# Design review: an antibody Fv against SecB

The target is preprotein translocase subunit SecB from Thermoproteota, possibly a single domain of it.

Target sequence: MPNIGFRIDSVRAERYSLEPVPQLNINMNVMFGKPEKKDDNYLLGFVIKIDCTPPVASIDIKGVVMVTPLNKDEAKALEEEFKKGVPYPLLLTIYSYTLPLVSLLSREMGIPPPIQPPQPPQQPKSLDYHV

Starting Fv: VH: EVQLVESGGGLVQPGRSLRLSCTASGFTFTWKNMSWVRQAPGKGLEWVAEIKTVKENYHTEYAESVKGRFTISRDDSKSIVYLQMNSLRTEDTALYYCTRVDIKIEGPDGTLYASMDVWGKGTTVTVSS VL: DIQMTQSPSSVSASVGDRVTITCRASQSINSNLNWYQQKPGKAPKLLIYAASKLESGVPSRFSGSGSGTDFTLTISSLQPEDFASYFCQQSYSNTYTFGGGTKVEME

A model of the two together, with the target as the first chain:
Amino acid sequence: MPNIGFRIDSVRAERYSLEPVPQLNINMNVMFGKPEKKDDNYLLGFVIKIDCTPPVASIDIKGVVMVTPLNKDEAKALEEEFKKGVPYPLLLTIYSYTLPLVSLLSREMGIPPPIQPPQPPQQPKSLDYHV
Amino acid sequence: EVQLVESGGGLVQPGRSLRLSCTASGFTFTWKNMSWVRQAPGKGLEWVAEIKTVKENYHTEYAESVKGRFTISRDDSKSIVYLQMNSLRTEDTALYYCTRVDIKIEGPDGTLYASMDVWGKGTTVTVSS
Amino acid sequence: DIQMTQSPSSVSASVGDRVTITCRASQSINSNLNWYQQKPGKAPKLLIYAASKLESGVPSRFSGSGSGTDFTLTISSLQPEDFASYFCQQSYSNTYTFGGGTKVEME
Repeated sequence: MPNIGFRIDSVRAERYSLEPVPQLNINMNVMFGKPEKKDDNYLLGFVIKIDCTPPVASIDIKGVVMVTPLNKDEAKALEEEFKKGVPYPLLLTIYSYTLPLVSLLSREMGIPPPIQPPQPPQQPKSLDYHV
Repeated sequence: EVQLVESGGGLVQPGRSLRLSCTASGFTFTWKNMSWVRQAPGKGLEWVAEIKTVKENYHTEYAESVKGRFTISRDDSKSIVYLQMNSLRTEDTALYYCTRVDIKIEGPDGTLYASMDVWGKGTTVTVSS
Repeated sequence: DIQMTQSPSSVSASVGDRVTITCRASQSINSNLNWYQQKPGKAPKLLIYAASKLESGVPSRFSGSGSGTDFTLTISSLQPEDFASYFCQQSYSNTYTFGGGTKVEME
């Protein structure tokens, strides 16, 4: 199993309205930068954005994940994985790592936190999305 | 080299049980969902079962035709997927393929797309009196 | 379960022909559709994922299109190695389903 390290670089949360709303749609998106290889390590920037409709609050988290292989066989396997783009297990791991922070911020912004990570097939953006 | 090697197929009588194995190599096994697909002689492809990774609590899904009779499992320490097939019927006669399920993240929205990107050569199960 | 209807069930074609295979889902599956090729006596091979994305190593004469319920696989200029069976498969639901297949044979 490769070692996975995290660095959170930015956390922003803002409440735009104190008015109660009858319905609230929460949307969570994860965006990735281009994976960068340094020696055998892979660095991948990520941004988590949580938006609402109507726009009563927002949460933005930026960070970097670093993936380090334990041996040469794992390094070769990682190279093949990153050739295909961002590996899905990293998305799941990022959700798991950031969930406590997202939950705390969501509570303070007065919005419900995400419950589950995204899974194939794609879930609609305007419904519940989860880590 | 990425490989999936199935074993455990054979001739069995209806009502009996058989356990298939699939040995994986050349990739990070614990990162991939795994699946079984079967193909009856001269027929098309039928998905049988899928097992997810530890990150998704090894969640399983089954085709309706095998639910309650077949059990998919995995041993991450050995990189092996199993299919336990109980109460076998003649209609279970097929070539059974082990597959790797890959999930690609596409587009600016991060849309998830699953596909079976690696297939084994299959192992034959014949259920006959 | 989502039913996948594939047509035609077979097609006779010659090298150089343009071949079109269609696949219809019983409900919208957005772009969650894969295409596989299976040569006789061999395991299936992934050609296209996400309706239109070419898998690595697949020749550019293969293309996929469609979204929602109607999908098309096109071989722009058939080659001798393309005589095979082709299967669509939805990955929208928890239970994957395949189309019935299309056999492309030499005329």

Binder residues carry the prefix HC (heavy chain) or LC (light chain), and unprefixed residues belong to the target. Numbering is sequential along each chain and follows no antibody scheme.

The site centers on a largely nonpolar stretch from V86 to T93, which runs from a loop into a helix. Beside it lie the N-terminal M1 and P2 and a helix bearing L78, E81 and K84, while a proline-rich segment around P120 forms another edge. The heavy chain makes nearly all the starting contacts. Every statement about binding here rests on computed assessments of predicted structures, with nothing measured. Each design is built on the best so far, the incumbent, and compared with it.

## CDR-H3 and the CDR-L3 edge

HC I105L is predicted to bind far worse than the start. In CDR-H3, the isoleucine rests against V86 and L91; with leucine, the complex has no reliable pose. The two residues are equally large and similarly nonpolar, so the loss suggests that shape matters, perhaps isoleucine's branching next to the backbone.

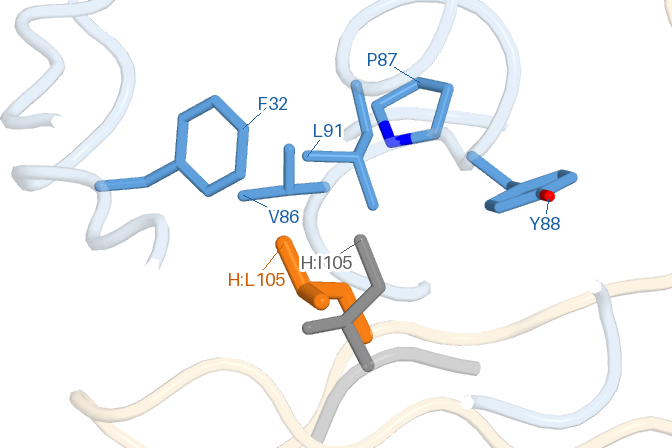
HC I105L near V86, Y88 and L91, with the old side chain gray, the new one orange and target residues blue. Here and below, any dashes link polar atoms that lie close in one sampled model; the description keeps to bonds found in a majority of the models.

LC Y92I leaves predicted binding about the same. The CDR-L3 tyrosine lies against P121, whereas isoleucine, in a shifted pose, meets P124 and forms a backbone hydrogen bond with Q122. HC A114 meanwhile leaves P120. This looks like an even trade, and the start remains the incumbent.

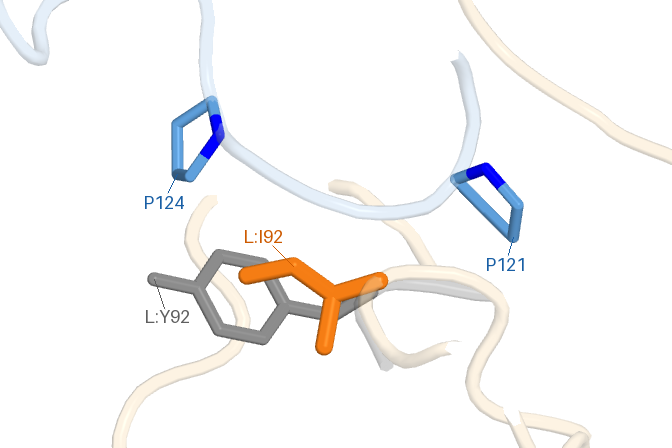
LC Y92I with P121 and P124.

HC G110P is predicted to boost binding greatly and becomes the incumbent. The CDR-H3 glycine has no stable target contact, but proline sits against L91. As the pose shifts, HC P108 meets N29 and hydrogen-bonds backbone to backbone with V30, and HC T28 reaches P2, while HC L112 leaves L91 and HC A114 leaves P120. Besides adding nonpolar surface, proline may hold a flexible loop in a shape that suits the target's strand.

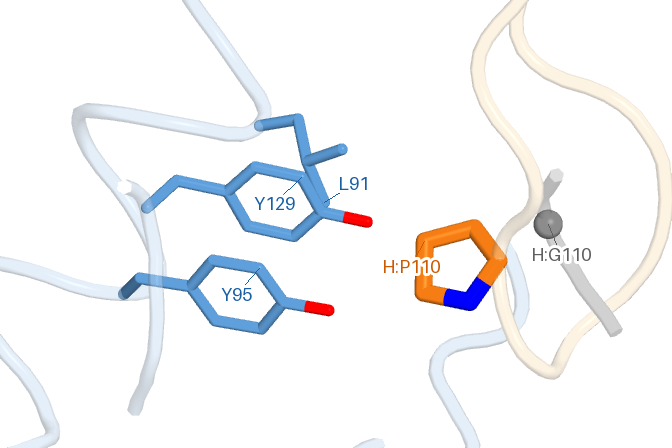
HC G110P near L91, Y95 and Y129, with the old binder laid onto the new pose.

For HC I105W, the predicted effect is strongly negative. Isoleucine's fit against V86 and L91 gives way to a complex that cannot be placed with confidence. The indole is plausibly too bulky here, and isoleucine stays.

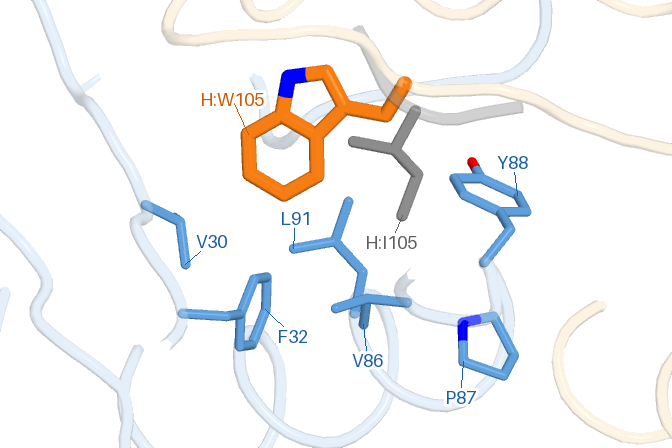
HC I105W among V30, F32, V86, Y88 and L91.

LC Y92S makes little difference to predicted binding and is not kept. Serine only grazes P121 and Q122, where tyrosine lies against P121. Together with the isoleucine result, this suggests that the ring contributes little.

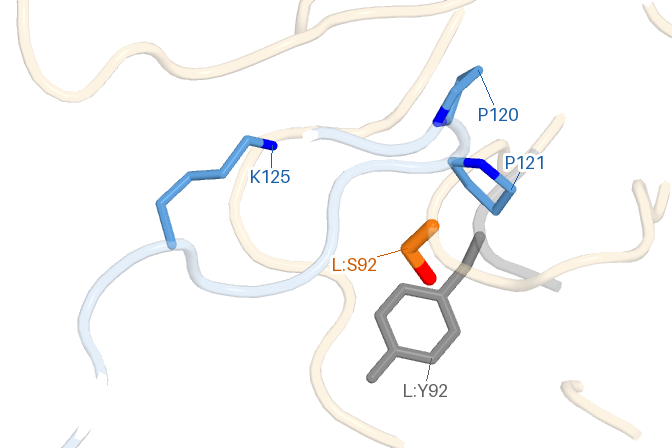
LC Y92S with P120, P121 and K125.

## CDR-H1 and the tip of CDR-H3

HC T28F is predicted to bind about as well as the incumbent, so threonine stays. In CDR-H1, phenylalanine retains threonine's contact with P2 and extends to E74, A77 and L78. However, HC W31 loses V67 and HC P110 loses L91, which may cancel the gain.

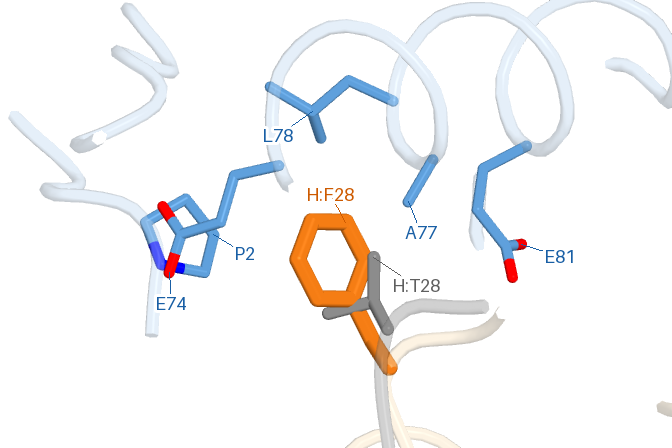
HC T28F beside P2, E74, A77, L78 and E81.

HC D109W/D117I is predicted to diminish binding sharply and is dropped. In the incumbent, HC D109 lightly touches M28, N29 and Y95, and HC D117 only brushes K84. The double mutant has no dependable pose. Added bulk at the loop tip or lost charge at its base could be responsible, but this design cannot separate them.

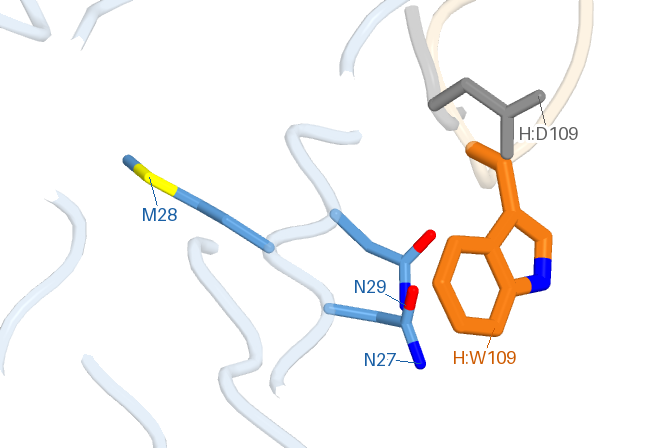
HC D109W with N27, M28 and N29.

HC D109Q is predicted to bind better and is carried forward. Glutamine still only skims M28 and N29 and no longer touches Y95, while HC W31 gains contact with I4. A neutral amide may be easier to accommodate than a carboxylate beside this uncharged strand, although the local contacts do not clearly explain the gain.

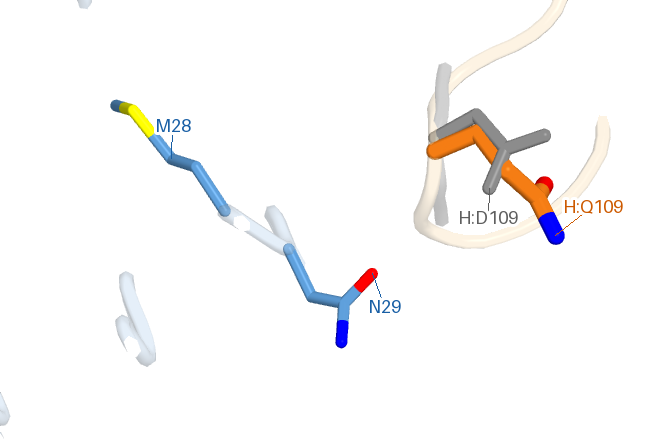
HC D109Q beside M28 and N29.

HC I105P has a large negative predicted effect and is set aside. Proline barely reaches V86 and Y88 and gives up isoleucine's contact with L91. The pose shifts, separating HC W31 from I4, HC K55 from L92 and HC P108 from N29. With leucine and tryptophan also faring badly, this position appears to need a particular shape as well as nonpolar character.

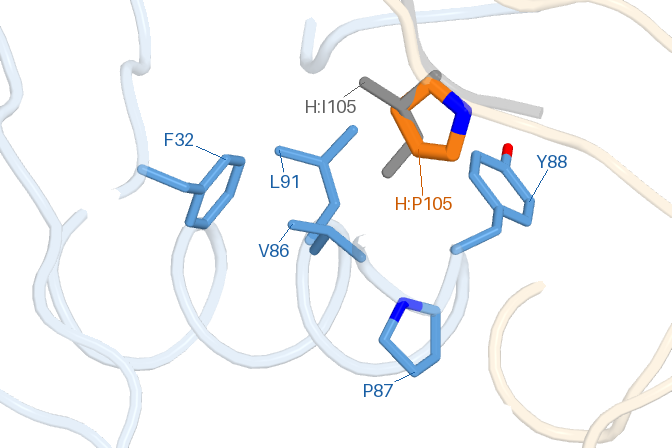
HC I105P near V86, Y88 and L91.

HC W31D is predicted to bind much worse, and tryptophan is retained. Its ring nestles among P2, I4, V67, L78, E81, P87, P89 and L90, whereas aspartate yields no trustworthy pose. The likely cost is twofold: a broad nonpolar contact disappears, and a negative charge enters a hydrophobic pocket beside E81.

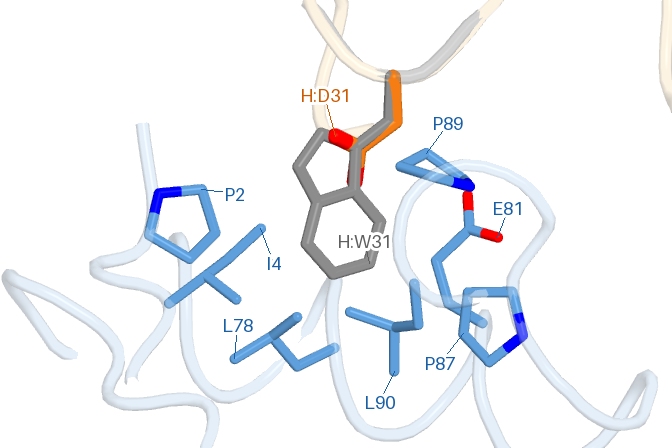
HC W31D laid onto the earlier design's pose, among P2, I4, L78, E81, P87, P89 and L90.

## CDR-H2 and the surrounding loops

HC K55F/LC S31K is predicted to boost binding, and both mutations enter the incumbent. The CDR-H2 lysine lies along P89 and L92 and hydrogen-bonds to T93. Phenylalanine forfeits that bond but keeps the packing and adds M1 and I4. In the shifted pose, HC K104 also hydrogen-bonds to the backbone of K84. LC position 31, in CDR-L1, has no persistent target contact before or after. An aromatic ring on a nonpolar patch is the more evident explanation, but neither mutation is tested alone.

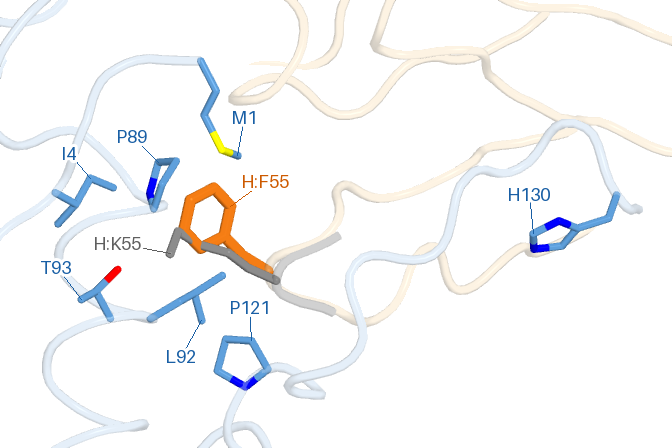
HC K55F with M1, I4, P89, L92 and T93.

The predicted effect of HC T28L/P110V is neutral, and the pair is not adopted. Leucine adds E74, A77 and L78 to the P2 contact, while valine keeps L91 and adds V30. Touching more of the target evidently does not guarantee a gain. Valine also restricts the backbone more than glycine does, so it may fill proline's role.

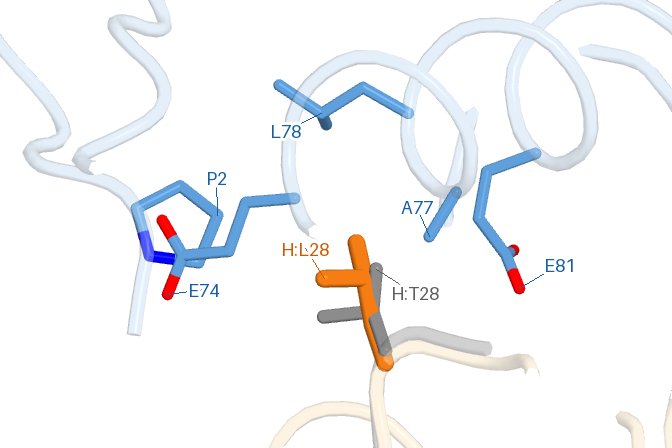
HC T28L beside P2, E74, A77, L78 and E81.

With HC P108V, predicted binding is essentially unchanged, and proline stays. Valine preserves the N29 contact and the backbone hydrogen bond with V30, and also reaches M31. The main-chain pairing, which both residues support, may be what counts here.

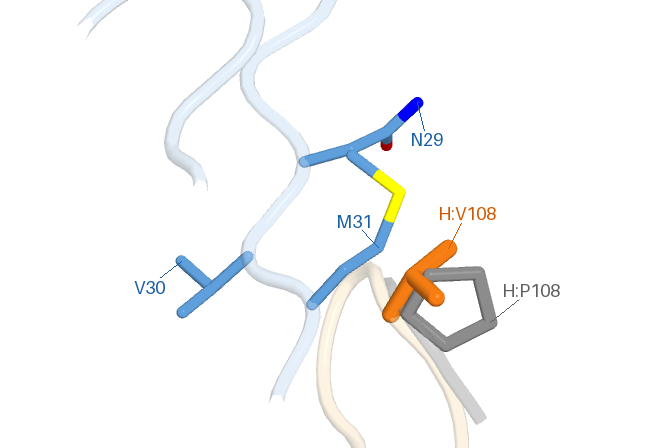
HC P108V with N29, V30 and M31.

HC T28Y/I51Y is predicted to bind far worse and is discarded. HC Y28 keeps P2, spreads over E74, A77, L78 and E81, and hydrogen-bonds to E74. HC position 51, in CDR-H2, has no lasting target contact in either form. The pose moves: HC E56 gains P120, and HC P110 and HC L112 gain P118, but HC W31 loses I4 and V67, and HC F55 loses I4. Loosened packing around I4 may explain the decline, and either tyrosine could cause it.

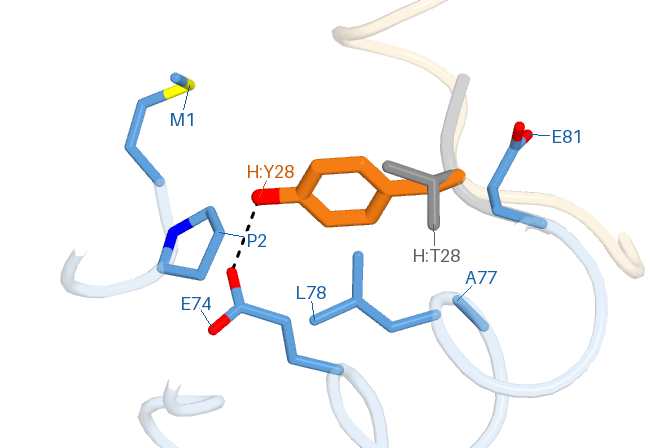
HC T28Y near M1, P2, E74, A77, L78 and E81.

HC I51K is predicted to bind on a par with the incumbent and is not kept. Like isoleucine, lysine makes no sustained contact with the target, although HC E56 gains a hydrogen bond to Y88. Tolerance of a flexible lysine does not establish whether a rigid tyrosine fits here.

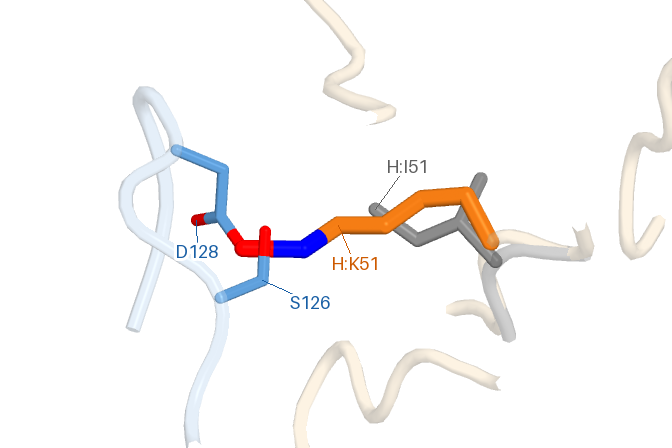
HC I51K with S126 and D128.

HC K32H has no appreciable predicted effect, so the incumbent stands. Histidine replaces the CDR-H1 lysine's salt bridge to E81 with a hydrogen bond and packing against the same residue. The pose shifts, bringing HC T28 to E81 and HC D102 into a salt bridge with K84, while HC W31 loses I4. These changes appear to balance.

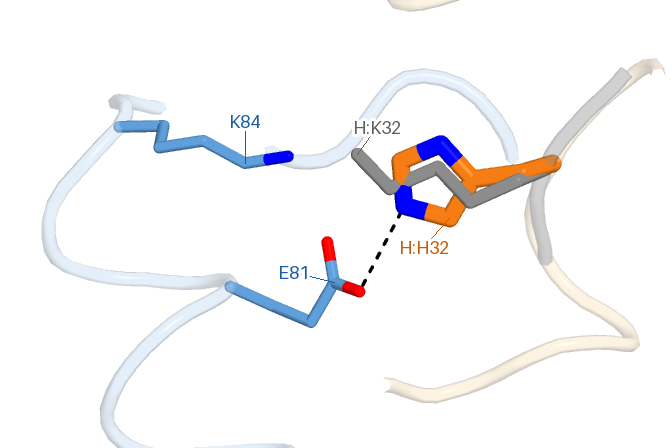
HC K32H beside E81 and K84.

## The whole interface

The best design carries HC K55F/D109Q/G110P and LC S31K. It is predicted to bind far better than the start, and its interface is modelled with confidence.

Final Fv: VH: EVQLVESGGGLVQPGRSLRLSCTASGFTFTWKNMSWVRQAPGKGLEWVAEIKTVFENYHTEYAESVKGRFTISRDDSKSIVYLQMNSLRTEDTALYYCTRVDIKIEGPQPTLYASMDVWGKGTTVTVSS VL: DIQMTQSPSSVSASVGDRVTITCRASQSINKNLNWYQQKPGKAPKLLIYAASKLESGVPSRFSGSGSGTDFTLTISSLQPEDFASYFCQQSYSNTYTFGGGTKVEME

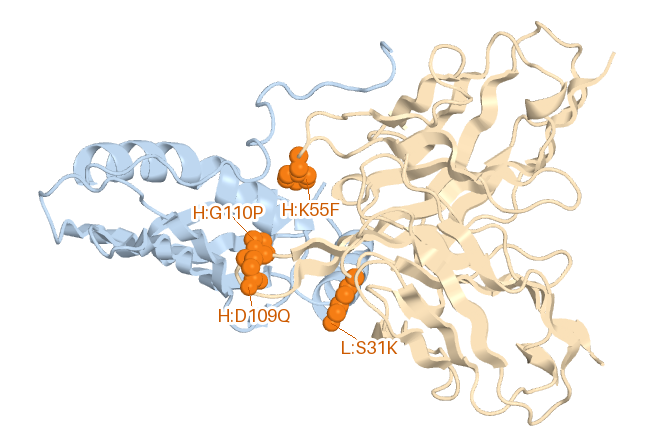
The final complex, with the target pale blue, the binder pale orange and side chains that differ from the start as orange spheres.

The predictions favor a heavy-chain interface built on well-fitted nonpolar side chains: tryptophan at HC 31 in the pocket around I4, L78 and P89, and isoleucine at HC 105 against V86 and L91. Phenylalanine at HC 55 appears to extend that surface, though its evidence is shared with LC S31K. At the CDR-H3 tip, they favor proline over glycine at HC 110, glutamine over aspartate at HC 109, and proline or valine at HC 108 pairing with the V30 backbone. Either lysine or histidine at HC 32 can partner E81.

The changes to avoid are aspartate at HC 31, reshaping HC 105 even to leucine, and the pairs HC D109W/D117I and HC T28Y/I51Y. Larger side chains at HC 28 and the substitutions tried at LC 92 bring no predicted gain, so preserving the central packing and the shape of CDR-H3 looks more valuable than adding contact at the rim.